Interviewer: The target is a DUF3127 domain-containing protein from Prevotella, with this sequence: MEDLENVVFKVKALQPVVKGISQRDGQAWQRRDVVLEAEENVVYPDALVATLHGSMIEKFTLQEGDRLKVSLHYGVRQWQDRWFNDIRIIKFERV

The starting nanobody, numbered sequentially along its chain, is: QVQLQESGGGLVQAGGSLRLSCAASGSAVSDNVITWYRQAPGKQREWVATMDPDGRTYYASSVEGRFTLSRDNAKNTVYLQMNSLKPEDTAVYYCNLWDGYTDYWGQGTQVTVSS

A model of the two together, with the target as the first chain:
């Protein structure tokens, strides 16, 4: 995985923290989607949604407007026979 | 002051195993993101594996299924169990601790896999 990209992303939006209890094992979970937009001077910059999971949310805080280089895990999840991206923030560097 | 010390490297034949250790002081491994990287001579440093504070693990495709991260919080140490080693795994292995703001690095430990 190529986590050390030199692209600077801006935090365009922070979605609300979503919490739940896993039906499988009863464990609490939480996630927060982060909209990352490449810092480029075009009408539609490259963008993606990446997620902070679990205690990452409290320990590694972000704000809208933060400028970051990010390390991402590029995953998928399957739900009802459909595949979805599951892109996770592993770490980041503030620029 | 966060400090990291890698150990457990050495010379091993292909197909063999090694366990690397990353002992931390100054911050708990369970509060931080711990990452192993490796660098072979003349190559760029390559991501190997990461453990987040909740204990979730992520692996590079080249090592998945062969390498396993674990930790011992009482010893403040993260382990990289490396099985089914290949000559392509030969590199200096570096431990990194990221606290949300700063990356801290160890000095590295050499792993050499002979055919």
């Amino acid at each position: 995985m190529e986590d050390l990209e030199n692209v600077v992303f801006k935090v365009k939006a922070l979605q609300p923290v979503v919490k739940g209890i896993s039906q499988r094992d009863g464990q609490a979970w939480q996630r927060r989607d982060v909209v990352l937009e490449a810092e480029e001077n075009v009408v539609y910059p490259d963008a993606l949604v990446a997620t902070l999971h679990g205690s990452m949310i409290e320990k590694f805080t972000l704000q809208e407007g933060d400028r970051l280089k990010v390390s991402l895990h590029y995953g998928v999840r399957q739900w009802q026979d459909r595949w979805f991206n599951d892109i996770r923030i592993i770490k980041f560097e503030r620029v | 002051q966060v400090q990291l010390q890698e150990s457990g490297g050495g010379l091993v034949q292909a197909g063999g195993s090694l366990r690397l250790s990353c002992a931390a002081s100054g911050s708990a491994v369970s509060d931080n993101v711990i990452t192993w990287y490796r660098q072979a001579p003349g190559k760029q440093r390559e991501w190997v594996a990461t453990m987040d504070p909740d204990g979730r693990t992520y692996y590079a495709s080249s090592v998945e299924g062969r390498f396993t991260l674990s930790r011992d919080n009482a010893k403040n140490t993260v382990y990289l169990q490396m099985n089914s080693l290949k000559p392509e795994d030969t590199a200096v292995y570096y431990c990194n601790l990221w606290d949300g703001y700063t990356d801290y690095w160890g000095q590295g430990t050499q792993v050499t896999v002979s055919s």

Designer: Structures and outcomes alike are computed predictions about the binding interface, not measurements.

Interviewer: The first trial is p.Asp31Glu + p.Gly100Asn. The binder's Asp31, in CDR1, forms a salt bridge with target Lys59, while Gly100, in CDR3, grazes target Phe60, Phe92 and Arg94. What does this do to the interaction?

Designer: It is predicted to loosen it, and no reliable pose emerges. Glutamate keeps the charge but reaches farther, and asparagine may crowd a turn suited to glycine. Either could be responsible.

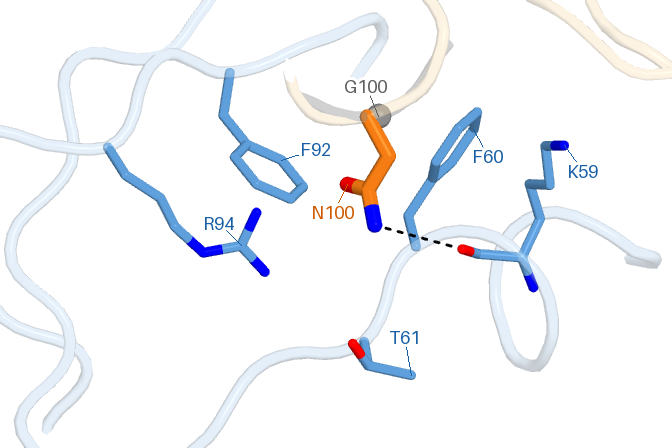
The p.Gly100Asn substitution with target Phe60, Phe92 and Arg94, showing the old side chain in gray, the new in orange and target residues in blue. Dashes in these pictures mark polar contacts in a single prediction; the text follows the consensus of the predictions, so the two can differ.

Interviewer: In p.Val33Asn + p.Asn96Gly, CDR1's Val33 rests against target Phe60, and CDR3's Asn96 hydrogen-bonds to target Lys91. What's the verdict?

Designer: Unfavourable, with much weaker predicted binding. The placement is uncertain, but a polar amide probably suits the phenyl ring poorly, and glycine has no side chain to offer the lysine.

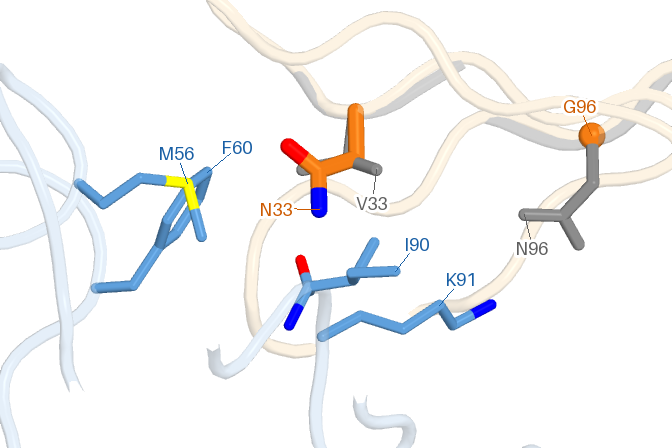
The p.Val33Asn + p.Asn96Gly variant laid onto the earlier pose, with target Phe60 and Lys91.

Interviewer: Take p.Arg56Asn + p.Tyr58Gln + p.Tyr101Asp. In CDR2, Arg56 sits near the like-charged target Arg88, and Tyr58 lies against target His73, Arg88 and Ile90. CDR3's Tyr101 brushes target Arg94. Is this variant predicted to bind more strongly?

Designer: No, it appears to bind far more weakly, with no dependable pose. Losing the broad ring at 58 may outweigh any relief from charge repulsion.

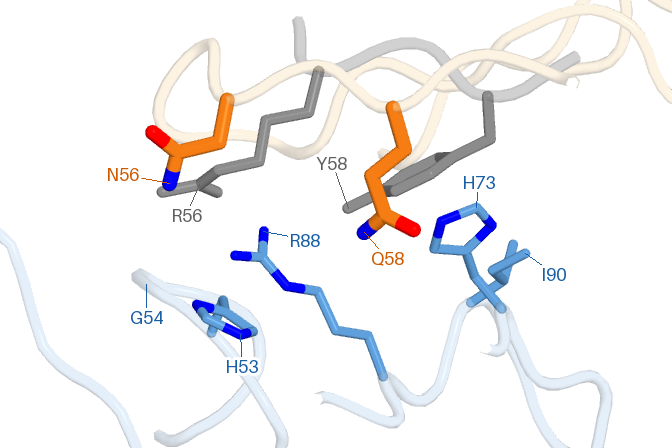
The p.Arg56Asn + p.Tyr58Gln substitutions with target His73, Arg88 and Ile90.

Interviewer: Then p.Val33Arg + p.Arg56Tyr + p.Tyr58Phe changes the valine on target Phe60 and both residues beside target Arg88. Does it retain, exceed or fall short of the running best's binding?

Designer: It falls short in the prediction, and its contacts are unresolved. Position 58 stays aromatic but loses its hydroxyl, while a long, charged arginine may fit badly against Phe60.

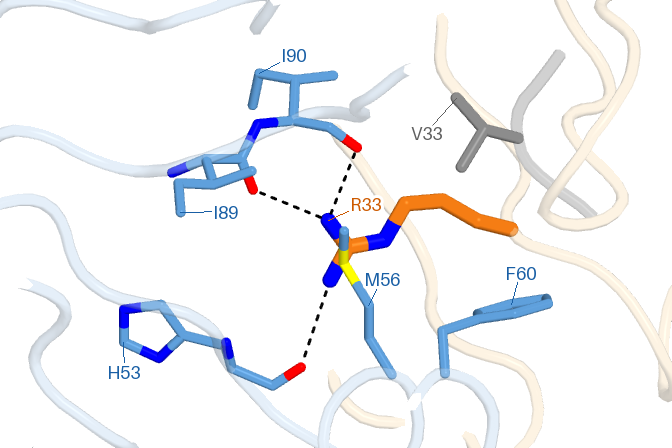
The p.Val33Arg substitution with target Met56, Phe60 and Ile90.

Interviewer: Consider p.Asp54Gln + p.Gly100Leu + p.Asp103Phe. CDR2's Asp54 hydrogen-bonds to the side chain and backbone of target Ser55, Gly100 skims the target, and CDR3's Asp103 forms a salt bridge with target Lys91. Could this boost binding?

Designer: No, it likely reduces binding sharply. The model finds no convincing arrangement, perhaps because two polar anchors are disturbed while leucine adds bulk to the loop.

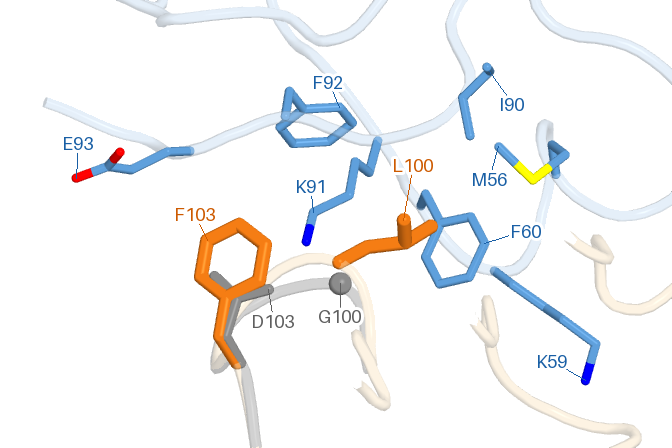
The p.Gly100Leu + p.Asp103Phe substitutions laid onto the earlier pose, with target Phe60, Lys91 and Phe92.

Interviewer: With p.Pro53Glu + p.Asp103Glu, CDR2's Pro53 starts against target Met56, Lys59 and Phe60, and Asp103 is paired with target Lys91. What happens to the interaction?

Designer: It is predicted to loosen greatly, leaving no trustworthy pose. Despite the nearby Lys59, a charge at 53 may be unwelcome on this largely nonpolar patch. The longer acid at 103 could also be misaligned.

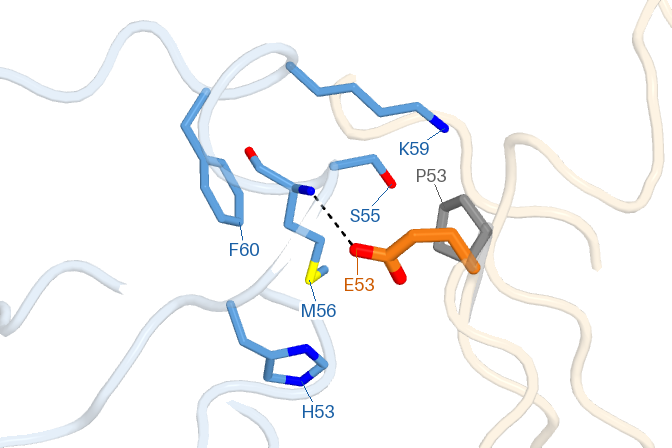
The p.Pro53Glu substitution with target Met56, Lys59 and Phe60.

Interviewer: In CDR3, p.Asp99Asn + p.Tyr101Ser replaces residues that only brush target Phe60 and Arg94, respectively. What's the verdict?

Designer: Favourable: predicted binding improves, and this becomes the running best. Asn99 still grazes Phe60, and Ser101 makes no lasting contact, so the contacts don't explain the gain. Shedding a charge or a bulky ring may help the loop settle.

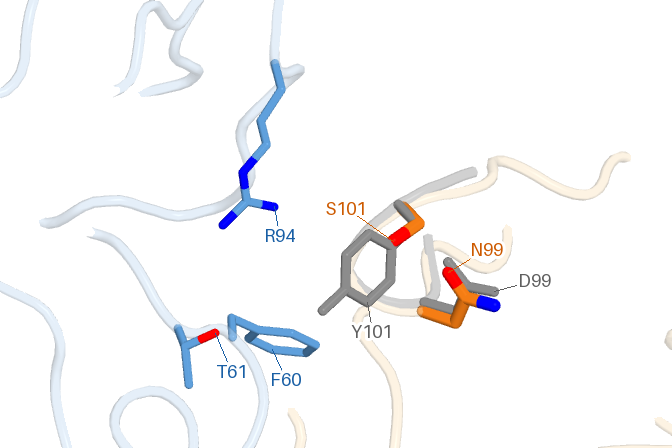
The p.Asp99Asn + p.Tyr101Ser substitutions with target Phe60 and Arg94.

Interviewer: On that background comes p.Trp98Phe + p.Asp103Asn. CDR3's Trp98 presses against target Phe60, Lys91 and Phe92 and hydrogen-bonds to the Phe92 backbone. Asp103 has its salt bridge to Lys91. Is stronger binding predicted?

Designer: No, it appears far weaker, and the pose is uncertain. Phenylalanine cannot donate the indole's hydrogen bond, and asparagine cannot form a salt bridge, which may be too much to lose in this design.

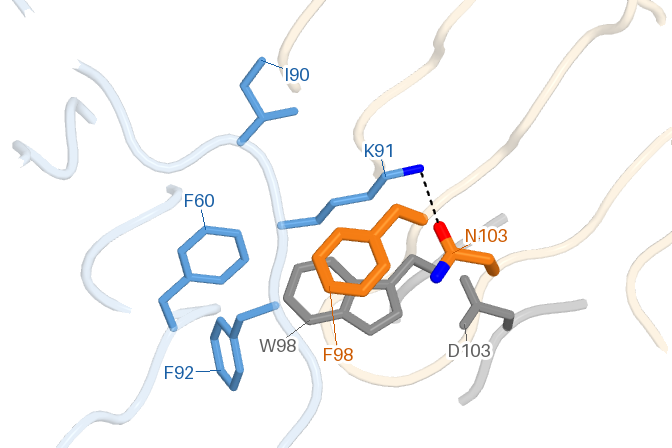
The p.Trp98Phe + p.Asp103Asn substitutions with target Phe60, Lys91 and Phe92.

Interviewer: Next is p.Asp52Gln + p.Tyr58His + p.Gly100Tyr. CDR2's Asp52 lightly touches target Met56, and Gly100 remains a glancing contact. Tyr58 now adds a hydrogen bond with target Arg88 to its packing. How does this compare with the running best?

Designer: Its predicted binding falls far short, without a credible pose. Histidine may cover less of the target than Tyr58 does, and a ring at 100 may not fit.

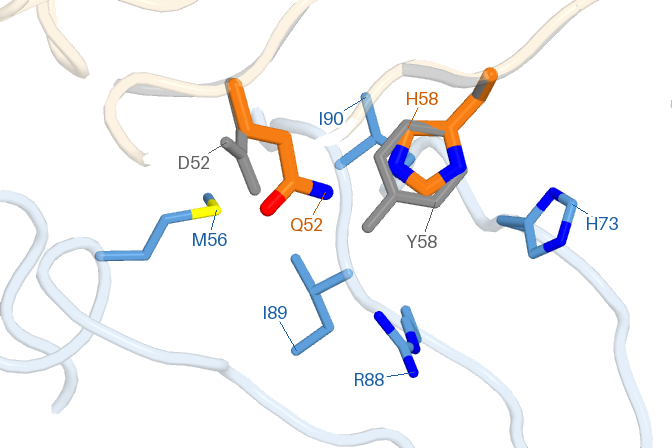
The p.Asp52Gln + p.Tyr58His substitutions laid onto the earlier pose, with target Met56, His73 and Arg88.

Interviewer: In p.Asp31Trp + p.Tyr58Asp, the old residues are the acid paired with target Lys59 and the ring across target His73, Arg88 and Ile90. Could this boost binding?

Designer: No, a steep drop is expected, with no settled placement. Aspartate could in principle pair with Arg88, but it probably cannot replace the ring's packing. Tryptophan also gives up the charge at 31.

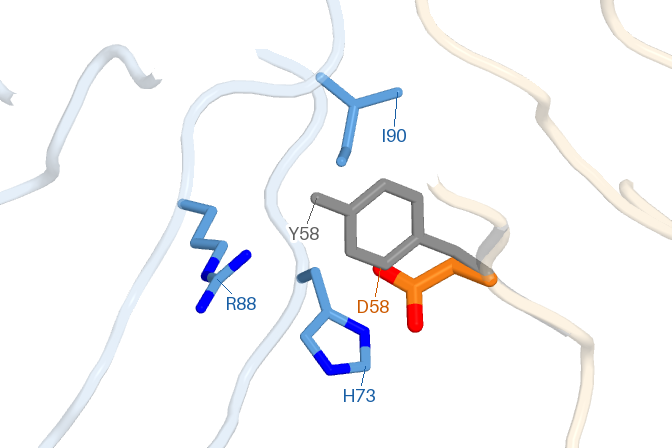
The p.Tyr58Asp substitution laid onto the earlier pose, with target His73, Arg88 and Ile90.

Interviewer: Both residues changed in p.Val33Leu + p.Trp98Met lean on target Phe60, with Trp98 also reaching target Lys91 and Phe92. What does this do to the interaction?

Designer: It loosens it considerably in the prediction, and the new contacts cannot be trusted. Both replacements are hydrophobic, so shape may matter: methionine lacks a flat ring, and leucine reaches farther than valine.

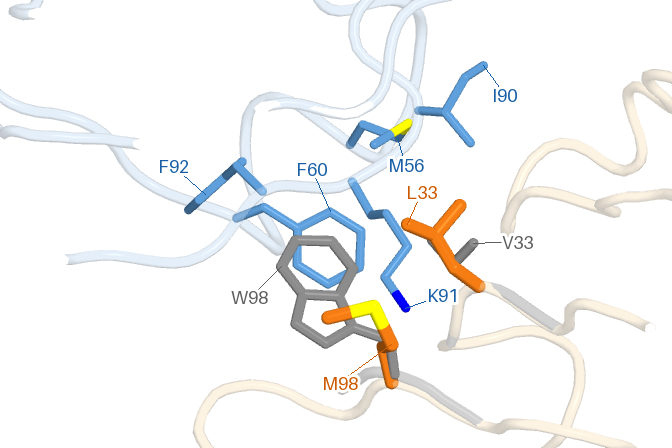
The p.Val33Leu + p.Trp98Met variant laid onto the earlier pose, with target Phe60, Lys91 and Phe92.

Interviewer: For p.Val33Phe + p.Asn99Leu, Val33 sits on target Phe60 and Asn99 just reaches it. What's the verdict?

Designer: Unfavourable, with far weaker modelled binding and no clear pose. Extra hydrophobic bulk around Phe60 may crowd the site rather than fill it.

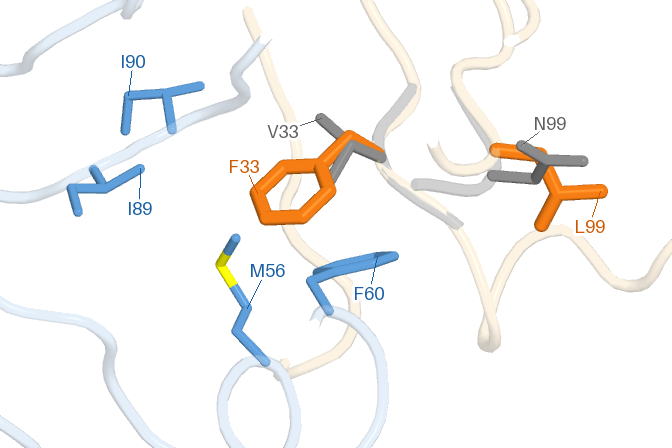
The p.Val33Phe + p.Asn99Leu variant laid onto the earlier pose, with target Met56, Phe60 and Ile90.

Interviewer: Now p.Asp31Thr + p.Val33Ile + p.Pro53Arg alters the binder's salt bridge to target Lys59, its valine on target Phe60, and the proline touching both and Met56. Is it predicted to bind more strongly?

Designer: No, much more weakly, and it has no reliable placement. Removing an acid and adding arginine near Lys59 could turn attraction into repulsion. The effect of isoleucine can't be separated out.

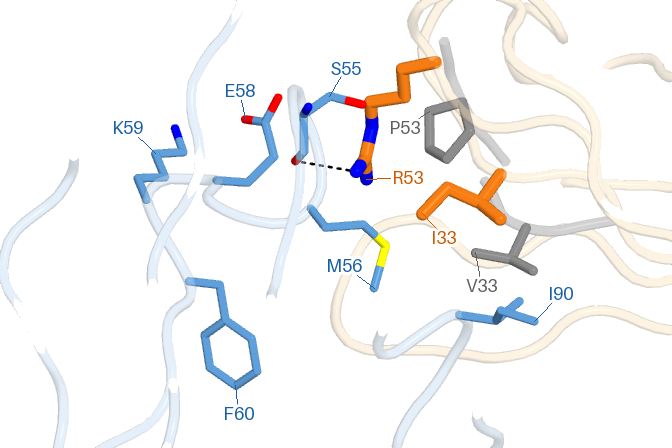
The p.Val33Ile + p.Pro53Arg substitutions with target Met56, Lys59 and Phe60.

Interviewer: Take p.Pro53Ile + p.Trp98Phe + p.Asp103Asn. Pro53 meets target Met56, Lys59 and Phe60, Trp98 meets target Phe60, Lys91 and Phe92, and Asp103 pairs with Lys91. Does this retain, exceed or fall short of the running best?

Designer: It far exceeds it in predicted binding and becomes the running best. Ile53 packs against target Ser55, Met56 and Lys59. Phe98 keeps the tryptophan's packing partners, while Asn103 hydrogen-bonds to Lys91 and takes over the bond to the Phe92 backbone.

Elsewhere, the binder's Asp31 trades its salt bridge for a backbone hydrogen bond to Lys59, and Tyr58 loses target Arg88. Asp52 settles against Met56, and framework Tyr37 bonds to Lys91.

The same substitutions at 98 and 103 fared badly with proline at 53, so isoleucine makes the difference in this combination. Its branched, nonpolar side chain probably seats CDR2 better on the target's short helix, though it isn't tried alone.

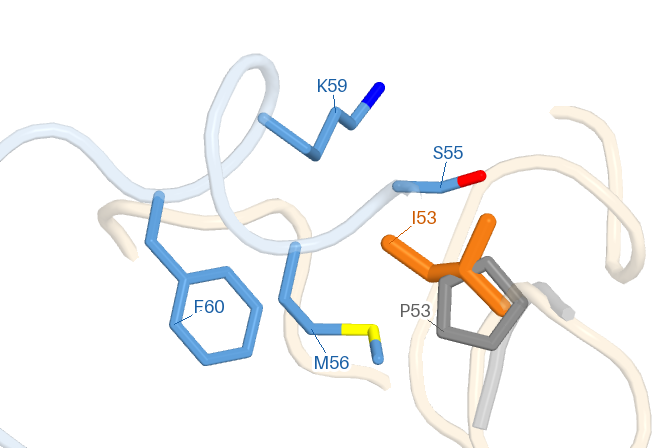
The p.Pro53Ile substitution with target Ser55, Met56, Lys59 and Phe60.

Interviewer: From there, p.Thr50Tyr + p.Arg56His changes CDR2's Thr50, which touches target Ile90, and Arg56, near target Arg88. Could this boost binding?

Designer: Yes, it is predicted to, and both substitutions carry forward. Tyr50 lies against target His73 and Ile90 and hydrogen-bonds to His73, while His56 has no steady partner. The binder's Val33 and Thr35 now reach Ile90 as Tyr58 leaves it. Tyr37 switches its hydrogen bond to target Ser71, and Asp31 loses its bond to Lys59. Better coverage of the target's strands and less charge repulsion may both contribute.

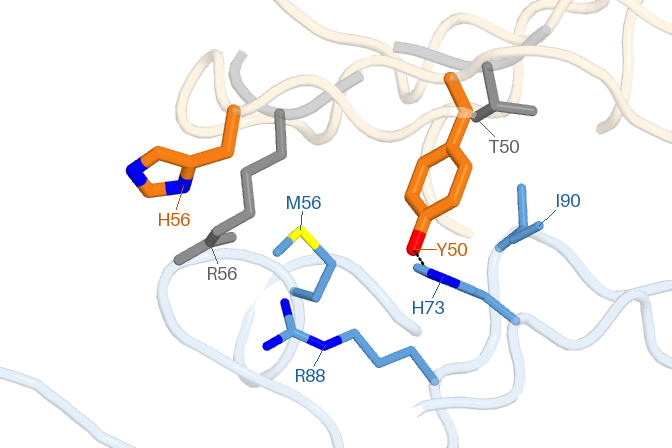
The p.Thr50Tyr + p.Arg56His substitutions with target His73, Arg88 and Ile90.

Interviewer: In p.Asp31Gln + p.Ile53Arg + p.Phe98Leu, Asp31 now only grazes target Lys59. Ile53 lies along target Ser55, Met56 and Lys59, and Phe98 against target Phe60, Lys91 and Phe92. What happens to the interaction?

Designer: It is predicted to loosen markedly, with no dependable pose. Arginine again brings a positive charge toward Lys59, and leucine, like methionine earlier, may be a poor stand-in for a ring.

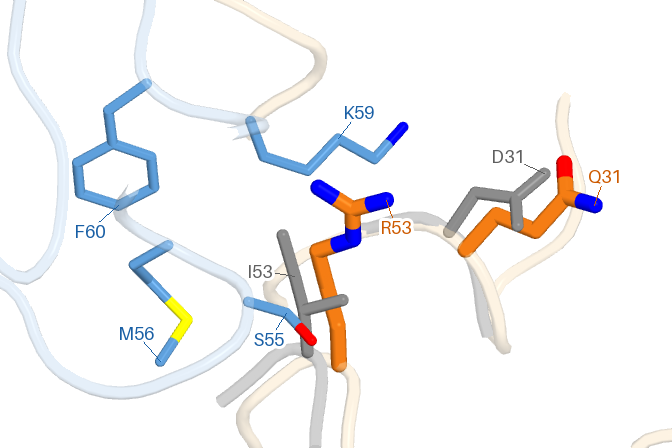
The p.Asp31Gln + p.Ile53Arg substitutions laid onto the earlier pose, with target Met56 and Lys59.

Interviewer: With p.Tyr50Glu + p.Ser101Ala, Tyr50 starts against target His73 and Ile90, and Ser101 faintly touches target Thr61 and Arg94. What's the verdict?

Designer: Unfavourable, with much weaker predicted binding and an unresolved pose. The likelier cause is putting a charge against Ile90, where both threonine and tyrosine could pack, though alanine may contribute.

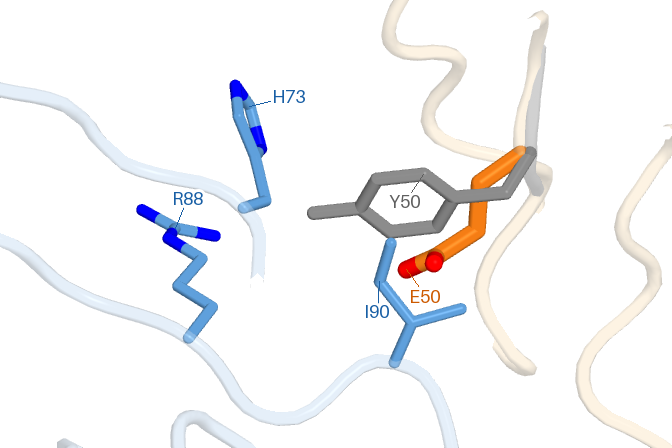
The p.Tyr50Glu substitution laid onto the earlier pose, with target His73, Arg88 and Ile90.

Interviewer: Which design is best overall?

Designer: The one carrying p.Thr50Tyr + p.Pro53Ile + p.Arg56His + p.Trp98Phe + p.Asp99Asn + p.Tyr101Ser + p.Asp103Asn. It has a confidently modelled interface and far better predicted binding than the start. Its sequence is: QVQLQESGGGLVQAGGSLRLSCAASGSAVSDNVITWYRQAPGKQREWVAYMDIDGHTYYASSVEGRFTLSRDNAKNTVYLQMNSLKPEDTAVYYCNLFNGSTNYWGQGTQVTVSS

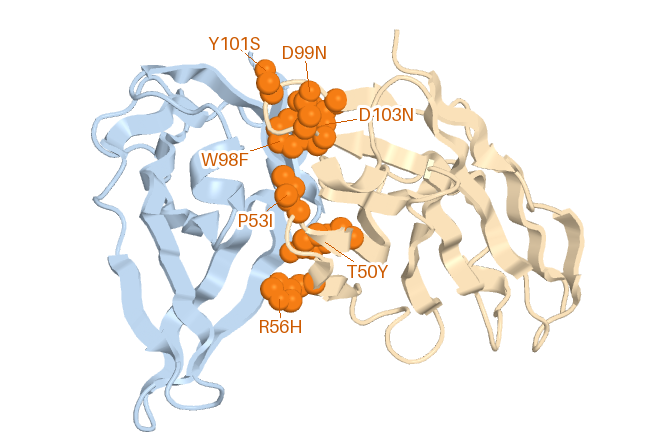
The final complex, with the target in pale blue, the binder in pale orange and side chains that differ from the start as orange spheres.

Interviewer: What does this target want from a binder?

Designer: The predictions favor aromatic cover over target His73, Arg88 and Ile90, supplied by the binder's Trp47, Tyr50 and Tyr58. They favor a ring at 98 against target Phe60, Lys91 and Phe92, a compact valine at 33 touching Phe60 and Ile90, and nonpolar isoleucine at 53 beside target Met56.

Polar contacts complete the modelled interface: binder Asp54 to target Ser55, Tyr37 to Ser71, Asn103 to the Phe92 backbone, and the Gly100 backbone to Thr61.

The predictions argue against charges at 33, 50 or 53, losing the ring at 58 or 98, and added bulk at 33 or 100. Every trial changes several residues, so these preferences are inferences, and a pair of substitutions that fares badly in one setting can fare well in another.